# Design review: an antibody Fv against a BNR/Asp-box repeat protein

The target is a BNR/Asp-box repeat protein from Bacteroidales, and the sequence used here may be one domain of it. The site consists mostly of strands and loops, where charged side chains lie beside aromatic and small residues.

Target sequence: MPQLVTCGSEFLRINAQKNSIEYSSNGGRTWHNRFCMSSVGTFRDLLVMGADLFAATSKGLYWSRNGGATWVTRYNNSAVGEFQTLATDGAVLLAGTSKGLFASRNQGMTWERRR

Starting Fv: VH: EVQLVQSGPELKKPGASVKVSCKASGYTFTHTYINWVRQAPGQGLEWMGWIRVANGEPTYADDFKGRFVFSLDTSVSTAYLQISSLKAEDTAVYYCERSSPKSNWGQGTLVTVSS VL: DIQVTQSPSSLSASVGDRVTITCITSTDISFALNWYQQKPGKVPKLLISGADNLQPGVPSRFSGSGSGTDFTLTISSLQPEDVATYYCLQLYDDYDTFGQGTKVEIK

Computed backbone of the complex, before any changes:
């Protein structure tokens, strides 16, 4: 369960009590609110993949291209199940879901099952 | 400090070409998207598209498919906008903008097209 | 393409007045809407991200609200330094769209 990711020159984390994304620009010494919206559901995991930031939430996979300041639905089709955990090898986005392991080669737009 | 420094103003005749540069500093250039935004005199902001710096893949708004080309030189952390076959209606300030939590903007480049 | 209709196109108000600016989108964009301020002769500045997340250093008199298709920027007590053109930007899909802008002036 990653609580910290590096995104550009910042650290980002999920604050589970507020269900928010927080950032630190000073090595984790202070933290500030970046995003707090109930409309995305409950944040479960964060992953940075180059210029892209992904969140596994109770309402699907969300994507941000601006360091978590704005989030948009990237995938919420029930075919892959509930997004729970995220990982990457730099090229492929992997998601652990309630229906198994899935992979995307196009930044979360389409998914294929892995075994 | 993040900075985007754009090339200076350009005065061109119809039919010519122009290449606007946007030199970035203070962050990892390849871990971002660079947007291009046009503002004609006395008019509003108009999103032209972006380029994903990690792989050089551009996306253009419909009105900017054709004569407008985004490119990069990652060795000098610079993004470019090239406009070919210039028309009088291309007269505008052209901004580069880094997709980031703070939305970093270049200072703008005035391109004037007149006979 | 997602269309964005921003209103009013201009307004004039007194110092201390409450000012509201609206953006309506042609389709549900959830909270994927930013607000920018552009003072005369200056570059645009992000005020609010994700509909209601106020940027650091932006005065607390600015607030954003809304979701889906209807979004509002509010200045609770207009100040002389708030003279600017305000723009919303939808960034829900791969093709961003600015609203037409709202020019705010002091009476």
């Amino acid at each position: 369960m990653p609580q910290l990711v590096t995104c550009g020159s910042e650290f980002l984390r999920i604050n589970a009590q507020k269900n928010s994304i927080e950032y630190s620009s000073n090595g984790g010494r202070t933290w500030h609110n970046r995003f707090c919206m109930s409309s995305v559901g409950t944040f479960r995991d964060l992953l940075v993949m180059g210029a892209d930031l992904f969140a596994a939430t109770s309402k699907g996979l969300y994507w941000s291209r601006n360091g978590g300041a704005t989030w948009v639905t990237r995938y919420n089709n029930s075919a892959v199940g509930e997004f729970q955990t995220l990982a990457t090898d730099g090229a492929v986005l992997l998601a652990g879901t309630s229906k198994g392991l899935f992979a995307s080669r196009n930044q979360g737009m389409t998914w294929e099952r892995r075994r | 400090e993040v900075q985007l420094v754009q090339s200076g103003p350009e005065l061109k005749k119809p039919g010519a070409s122009v290449k606007v540069s946007c030199k970035a500093s203070g962050y990892t250039f390849t871990h971002t998207y660079i947007n291009w935004v046009r503002q004609a005199p006395g008019q509003g902001l108009e999103w032209m598209g972006w380029i994903r710096v990690a792989n050089g893949e551009p996306t253009y708004a419909d009105d900017f498919k054709g004569r407008f080309v985004f490119s990069l030189d990652t060795s000098v952390s610079t993004a470019y906008l090239q406009i070919s076959s210039l028309k009088a209606e291309d007269t505008a300030v052209y901004y580069c903008e880094r997709s980031s939590p703070k939305s970093n903007w270049g200072q703008g480049t005035l391109v004037t097209v007149s006979s | 393409d997602i269309q964005v209709t921003q209103s009013p196109s201009s307004l004039s108000a007194s110092v201390g007045d409450r000012v509201t600016i609206t953006c309506i989108t042609s389709t549900d964009i959830s909270f994927a809407l930013n607000w920018y301020q552009q003072k005369p002769g200056k570059v645009p500045k992000l005020l609010i991200s994700g509909a209601d997340n106020l940027q650091p250093g932006v005065p607390s008199r600015f607030s954003g609200s809304g979701s889906g298709t209807d979004f509002t920027l509010t200045i609770s007590s207009l100040q002389p330094e708030d003279v600017a053109t305000y723009y919303c930007l939808q960034l829900y899909d791969d093709y961003d769209t600015f609203g037409q802008g709202t020019k705010v002036e002091i009476k």

Nothing here is measured in a laboratory: the structures are computed, and each effect is judged from a prediction of the interface. Residues are numbered sequentially along each chain, with no antibody numbering scheme, and binder residues are marked VH or VL.

In the starting model, VH Tyr33, VH Trp50, VH Ser99 and VL Asp96 gather around target Arg65, with the aspartate forming a salt bridge. Target Asp52 takes a hydrogen bond from VH Tyr33 and a salt bridge from VH Arg52. Each step alters the parent sequence, meaning the best design up to that point, and is compared with it.

## The heavy-chain loops and their VL neighbours

Step 1, VH Ser100Ile, is expected to reduce affinity. The serine, in CDR-H3, only grazes target Asn66, and with isoleucine the complex cannot be modelled reliably. A branched hydrophobic side chain may fit poorly beside this polar target loop. The parent sequence stays.

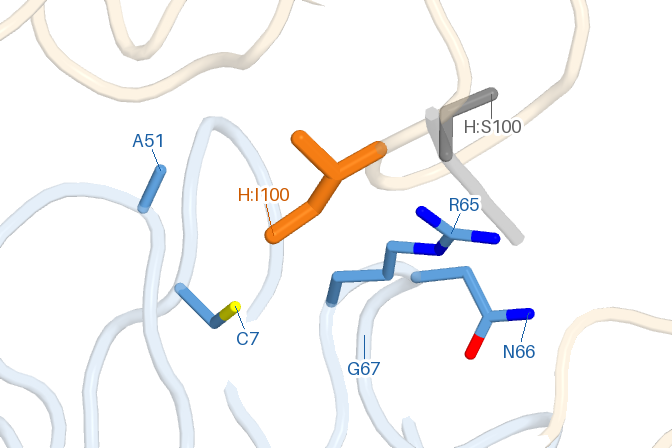
VH Ser100Ile near target Arg65, Asn66 and Gly67, with the old side chain gray, the new one orange and target residues blue. Dashes in these pictures mark polar contacts in a single prediction; only those that persist from model to model count as bonds in the text.

Step 2 tries VH Tyr33Phe + VL Leu91Ile, and the variant is predicted to bind more weakly. The CDR-H1 tyrosine lies against target Ala51, Trp63 and Arg65 and hydrogen-bonds to target Asp52, while the CDR-L3 leucine rests on target Thr70. Phenylalanine lacks the hydroxyl for that bond, and isoleucine branches closer to the backbone. Either could matter, but the variant has no dependable structure to inspect. Neither is kept.

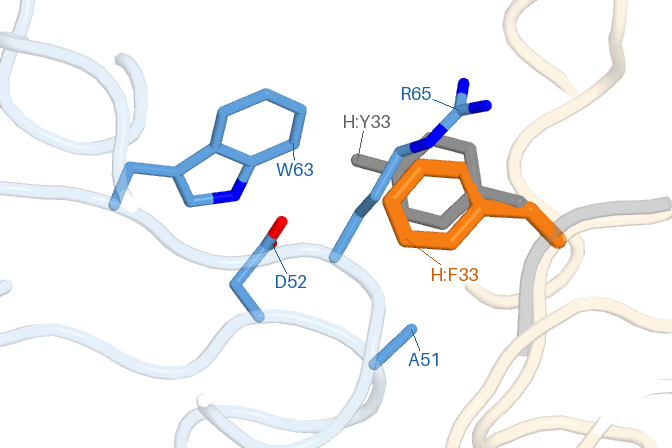
VH Tyr33Phe among target Ala51, Asp52, Trp63 and Arg65.

With VH Ser100Gln in step 3, the Fv is predicted to bind more weakly. Where serine lightly touches target Asn66, glutamine leaves the placement of the Fv uncertain. Because a polar and a hydrophobic replacement both fare worse, size seems a likelier problem than polarity. Serine remains.

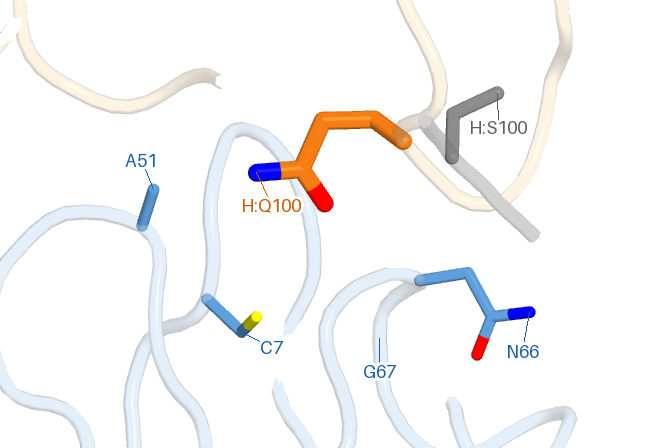
VH Ser100Gln beside target Cys7, Ala51, Asn66 and Gly67.

Step 4, VH Thr32Ile + VL Gly50Thr, is expected to reduce affinity. Both original residues make only faint contact, the CDR-H1 threonine with target Ala51 and the CDR-L2 glycine with target Met37, Ala69 and Thr70. The variant yields no trustworthy complex. Added bulk could crowd the interface or reshape a loop, though the two replacements cannot be separated. Both are dropped.

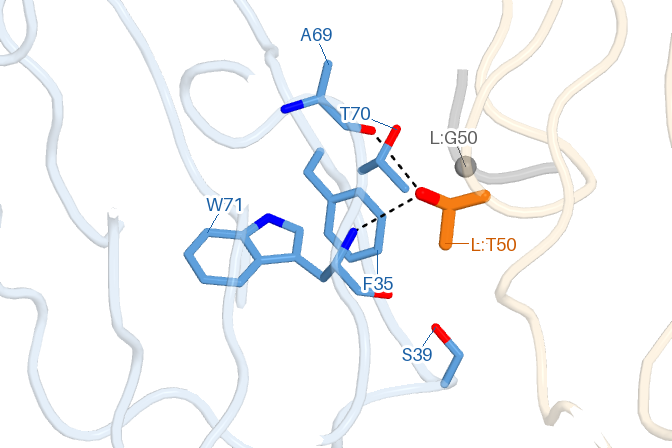
VL Gly50Thr near target Ala69, Thr70 and Trp71.

## CDR-L1, CDR-L2 and CDR-H1

In step 5, the variant with VL Ser30Glu + VL Asn53Lys is predicted to bind much more tightly. The CDR-L1 serine merely brushes target Ser39, whereas glutamate lies against target Val72 and Thr73 and hydrogen-bonds to both the backbone and side chain of that threonine. In CDR-L2, the lysine remains as loosely engaged as the asparagine, near target Phe35, Met37 and Ala69.

Other contacts shift too. VL Asp94 gains a salt bridge to target Arg74, VH His31 moves from target Gly50 to Gly8, and VH Ser99 loses its hold on target Arg65. The glutamate's reach and ability to accept hydrogen bonds offer a plausible explanation, but this step does not isolate it. Both replacements enter the parent sequence.

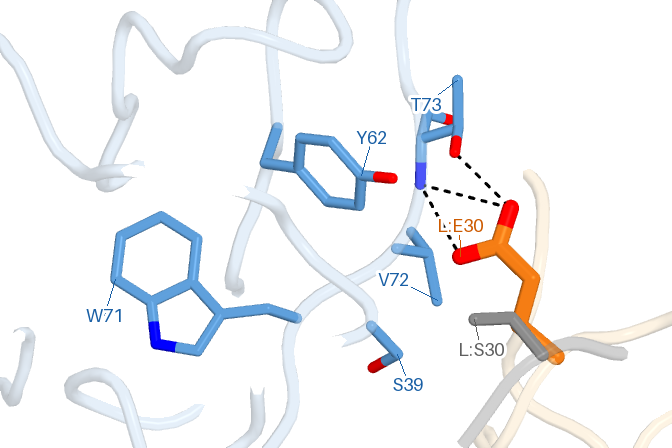
VL Ser30Glu with target Ser39, Tyr62, Val72 and Thr73.

Step 6, VH His31Ser, is expected to enhance affinity. The CDR-H1 histidine presses against target Gly8, while serine only skims target Gly8, Gly50 and Ala51. The contacts do not explain the gain, although a small residue may sit more easily against these loops. Serine is carried forward.

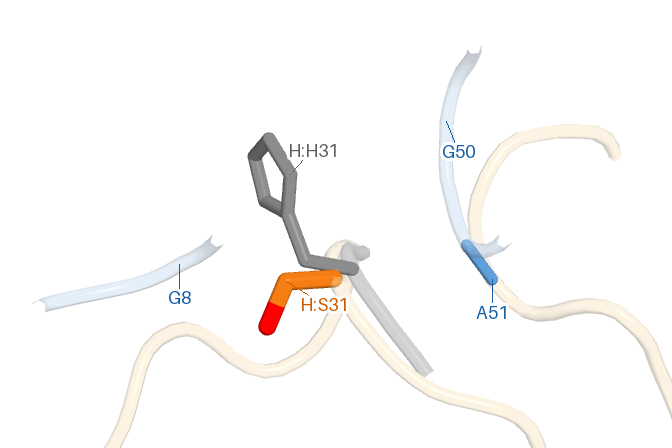
VH His31Ser facing target Gly8, Gly50 and Ala51.

After VL Glu30Asp in step 7, the Fv is predicted to bind far more weakly. Glutamate's hydrogen bonds and packing with target Thr73 disappear, leaving aspartate in marginal contact with target Ser39 and Tyr62. Contacts also lapse between VH Thr28 and target Gly8, VH Arg52 and target Gln107, and the VL Asp93 backbone and target Arg65, although VH Arg52 gains a bond to the backbone of target Met49. The charge is unchanged and the side chain is one methylene shorter, so reach appears to be what matters. Glutamate stays.

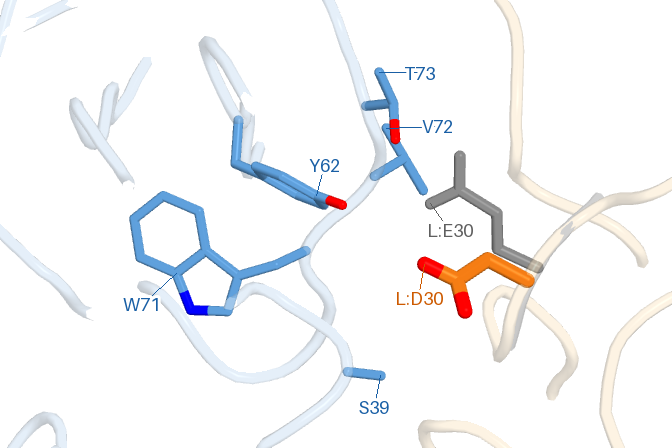
VL Glu30Asp near target Ser39, Tyr62, Val72 and Thr73.

## CDR-L3 and the surrounding loops

Step 8, VH Ser100Gly + VL Asp93Ser, leaves predicted affinity about the same. Glycine, like serine, hardly engages target Asn66, and it also grazes target Arg65. Neighbouring VH Pro101 loses packing with target Asn66 and Ala69. VL position 93 bonds to target Arg65 through its backbone before and after, which may explain why its side chain can change here. The parent sequence is retained.

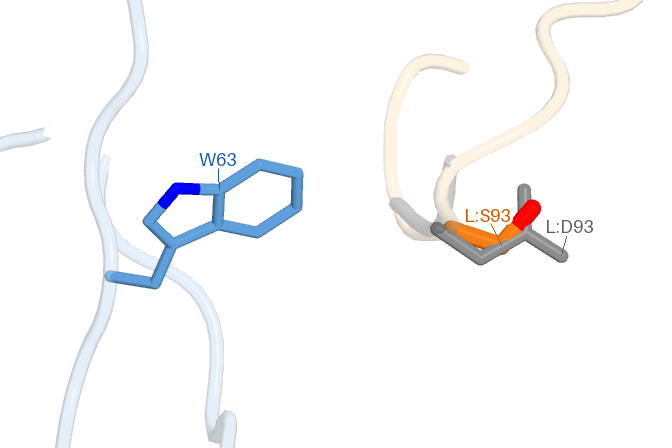
VL Asp93Ser beside target Trp63.

The replacements in step 9, VH Arg52Pro + VL Asp94Glu, are expected to reduce affinity. The CDR-H2 arginine forms a salt bridge with target Asp52 and leans on target Gln107, while proline offers only a slight touch on target Ala51. In CDR-L3, glutamate preserves the salt bridge to target Arg74. Losing the arginine is therefore the likelier cause, though neither replacement is tested alone. Neither is adopted.

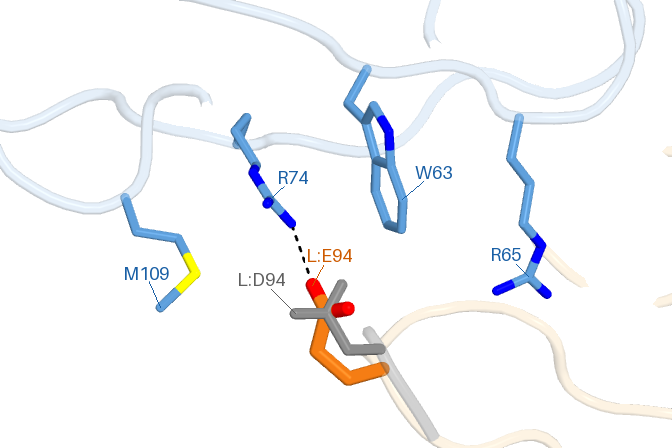
VL Asp94Glu with target Trp63, Arg65, Arg74 and Met109.

Step 10 introduces VH Ser31Arg, and the variant is predicted to bind more weakly. Arginine, like serine, scarcely contacts target Gly50 and Ala51. Meanwhile VH Thr28, VH Ala54 and VH Pro101 lose their packing against target Gly8, Gly50 and Ala69, respectively. With serine ahead of both histidine and arginine, this position seems to have little use for bulk. Serine is kept.

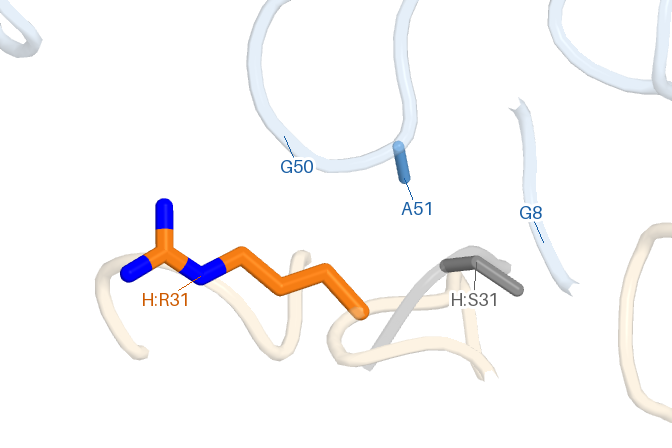
VH Ser31Arg facing target Gly8, Gly50 and Ala51.

In step 11, VL Glu30Ser + VL Asp96Trp is expected to reduce affinity sharply. The pair removes both the carboxylate that bonds to target Thr73 and the one that pairs with target Arg65, and no reliable bound arrangement emerges. Serine is probably too short for the first role, and tryptophan is bulky and uncharged in the second. Their shares of the loss are unknown, and both are discarded.

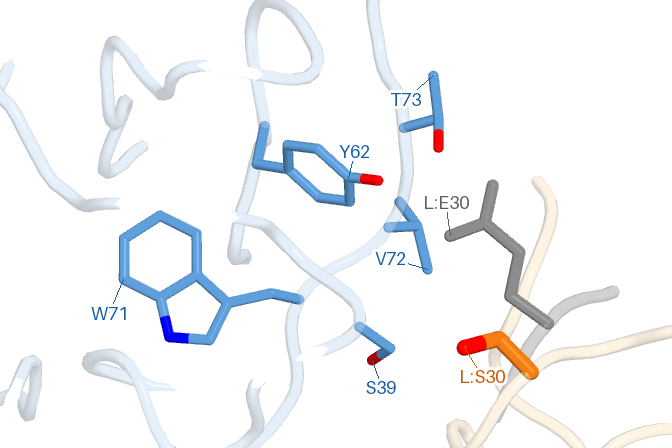
VL Glu30Ser near target Ser39, Val72 and Thr73.

Step 12, VH Tyr33Lys + VL Glu30His, gives a variant predicted to bind much more weakly. In the parent sequence, the tyrosine lies against target Ala51, Asp52 and Arg65 and bonds to that aspartate, while the glutamate holds target Thr73. The new complex is too uncertain to read. Lysine might pair with target Asp52, but it gives up the ring and brings positive charge near target Arg65. Histidine may be unable to reproduce the glutamate's bonds. The parent sequence stands.

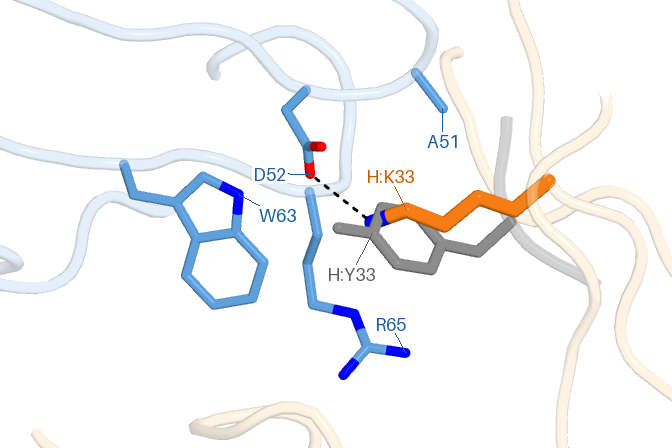
VH Tyr33Lys among target Ala51, Asp52, Trp63 and Arg65.

## The loops around target Arg65

Step 13 makes VH Ser100Gly alone, and predicted affinity is essentially unchanged. Serine's faint contact with target Asn66 becomes a faint contact with target Arg65 and Asn66. Packing is lost between VH Tyr33 and target Asp52, and between VH Pro101 and target Ala69, at no evident cost. Tolerance of glycine fits the size limit suggested by isoleucine and glutamine. Serine stays in the parent sequence.

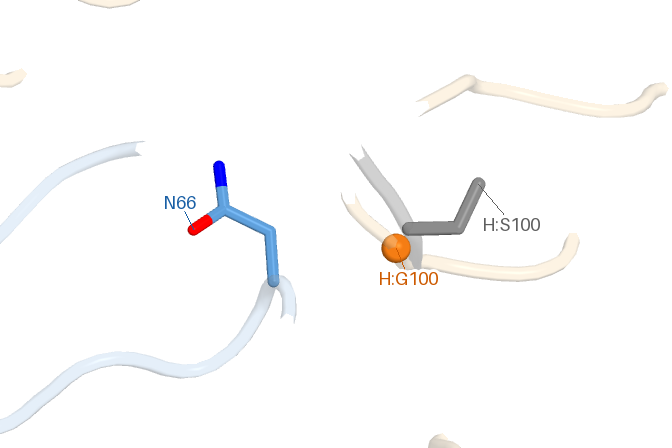
VH Ser100Gly beside target Asn66.

For step 14, VL Tyr92Phe + VL Asp96Glu is expected to enhance affinity. Phenylalanine keeps the tyrosine's contact with target Val72, and its backbone now hydrogen-bonds to target Arg65. Glutamate maintains the salt bridge to the same arginine. In addition, VL Leu91 settles against that target residue and VH Ser99 bonds to its backbone. The pair may let the loops close more snugly around target Arg65, but neither replacement can be credited alone. Both join the parent sequence.

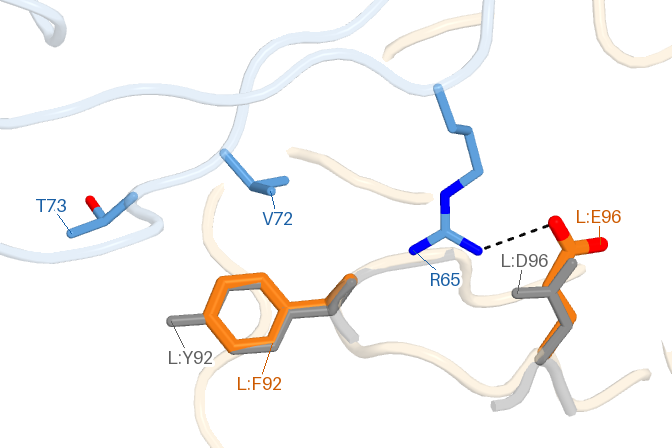
VL Tyr92Phe + VL Asp96Glu with target Arg65, Val72 and Thr73.

With VH Arg52Ile + VH Pro101Gly in step 15, the Fv is predicted to bind far more weakly. The arginine engages target Asp52 and Gln107, and the CDR-H3 proline fits against target Arg34, Asn66, Gly67 and Ala69. The variant cannot be placed with confidence. Isoleucine cannot form the salt bridge, and glycine removes the ring and probably loosens the loop, so both may contribute. Neither is carried forward.

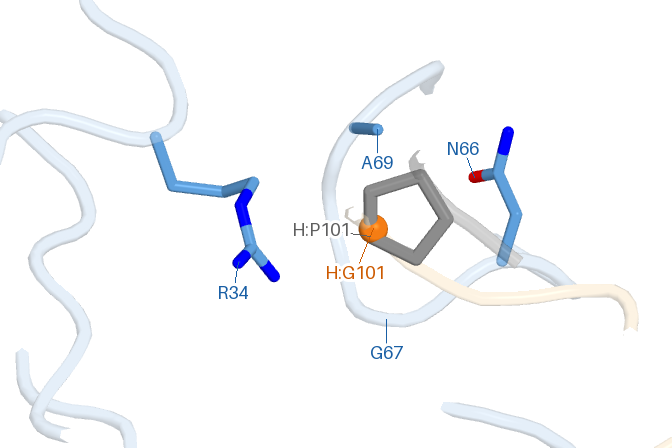
VH Pro101Gly near target Arg34, Asn66, Gly67 and Ala69.

Step 16, VL Asp93Pro, is expected to reduce affinity greatly. This CDR-L3 position keeps its backbone bond to target Arg65, but VL Leu91 loses its own bond and packing there, and VH Ser99 loses its bond to the arginine's backbone. New contacts from VL Leu91 to target Thr70 and from VL Asp94 to target Trp63 apparently do not compensate. Since serine is tolerated here in step 8, on an earlier parent sequence, proline's constraint on the backbone is a likelier cause than the lost charge. Aspartate remains.

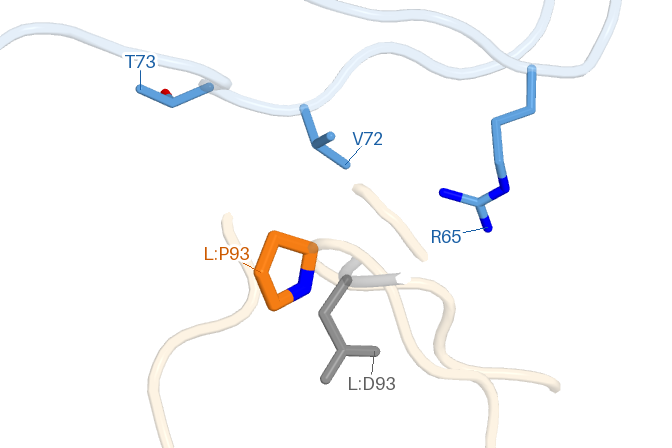
VL Asp93Pro with target Arg65, Val72 and Thr73.

## The whole interface

The best design is the one from step 14, carrying VH His31Ser + VL Ser30Glu + VL Asn53Lys + VL Tyr92Phe + VL Asp96Glu. It is predicted to bind much more tightly than the starting Fv, and its interface is modelled with confidence.

Final Fv: VH: EVQLVQSGPELKKPGASVKVSCKASGYTFTSTYINWVRQAPGQGLEWMGWIRVANGEPTYADDFKGRFVFSLDTSVSTAYLQISSLKAEDTAVYYCERSSPKSNWGQGTLVTVSS VL: DIQVTQSPSSLSASVGDRVTITCITSTDIEFALNWYQQKPGKVPKLLISGADKLQPGVPSRFSGSGSGTDFTLTISSLQPEDVATYYCLQLFDDYETFGQGTKVEIK

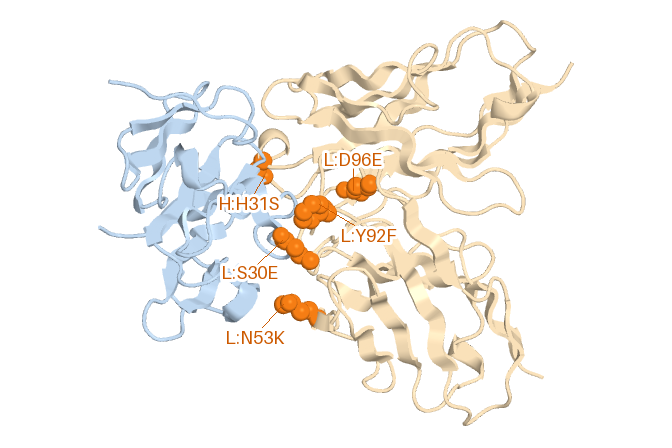
The whole final complex, with the target pale blue, the binder pale orange and side chains that differ from the start as orange spheres.

The predictions favor a binder that encloses target Arg65. An acid at VL 96 supplies the salt bridge, VH Tyr33 and VH Trp50 supply aromatic surfaces, and the backbone of VL 91 to 93 supplies hydrogen bonds. The best combination tried pairs VL Glu96 with VL Phe92, which also covers target Val72.

Around this centre, the clearest preference is for glutamate at VL 30, long enough to reach target Thr73. The favored models also keep VH Arg52 and the VH Tyr33 hydroxyl at target Asp52, an acid at VL 94 opposite target Arg74, and VH Pro101 against the target loop around Gly67. Support for these comes from contacts and paired replacements only.

Small residues are favored at VH 31 and VH 100, where serine serves well. The predictions argue against adding bulk at those positions, shortening VL Glu30, removing the charged partners of target Asp52 and Arg65, or placing proline at VL 93.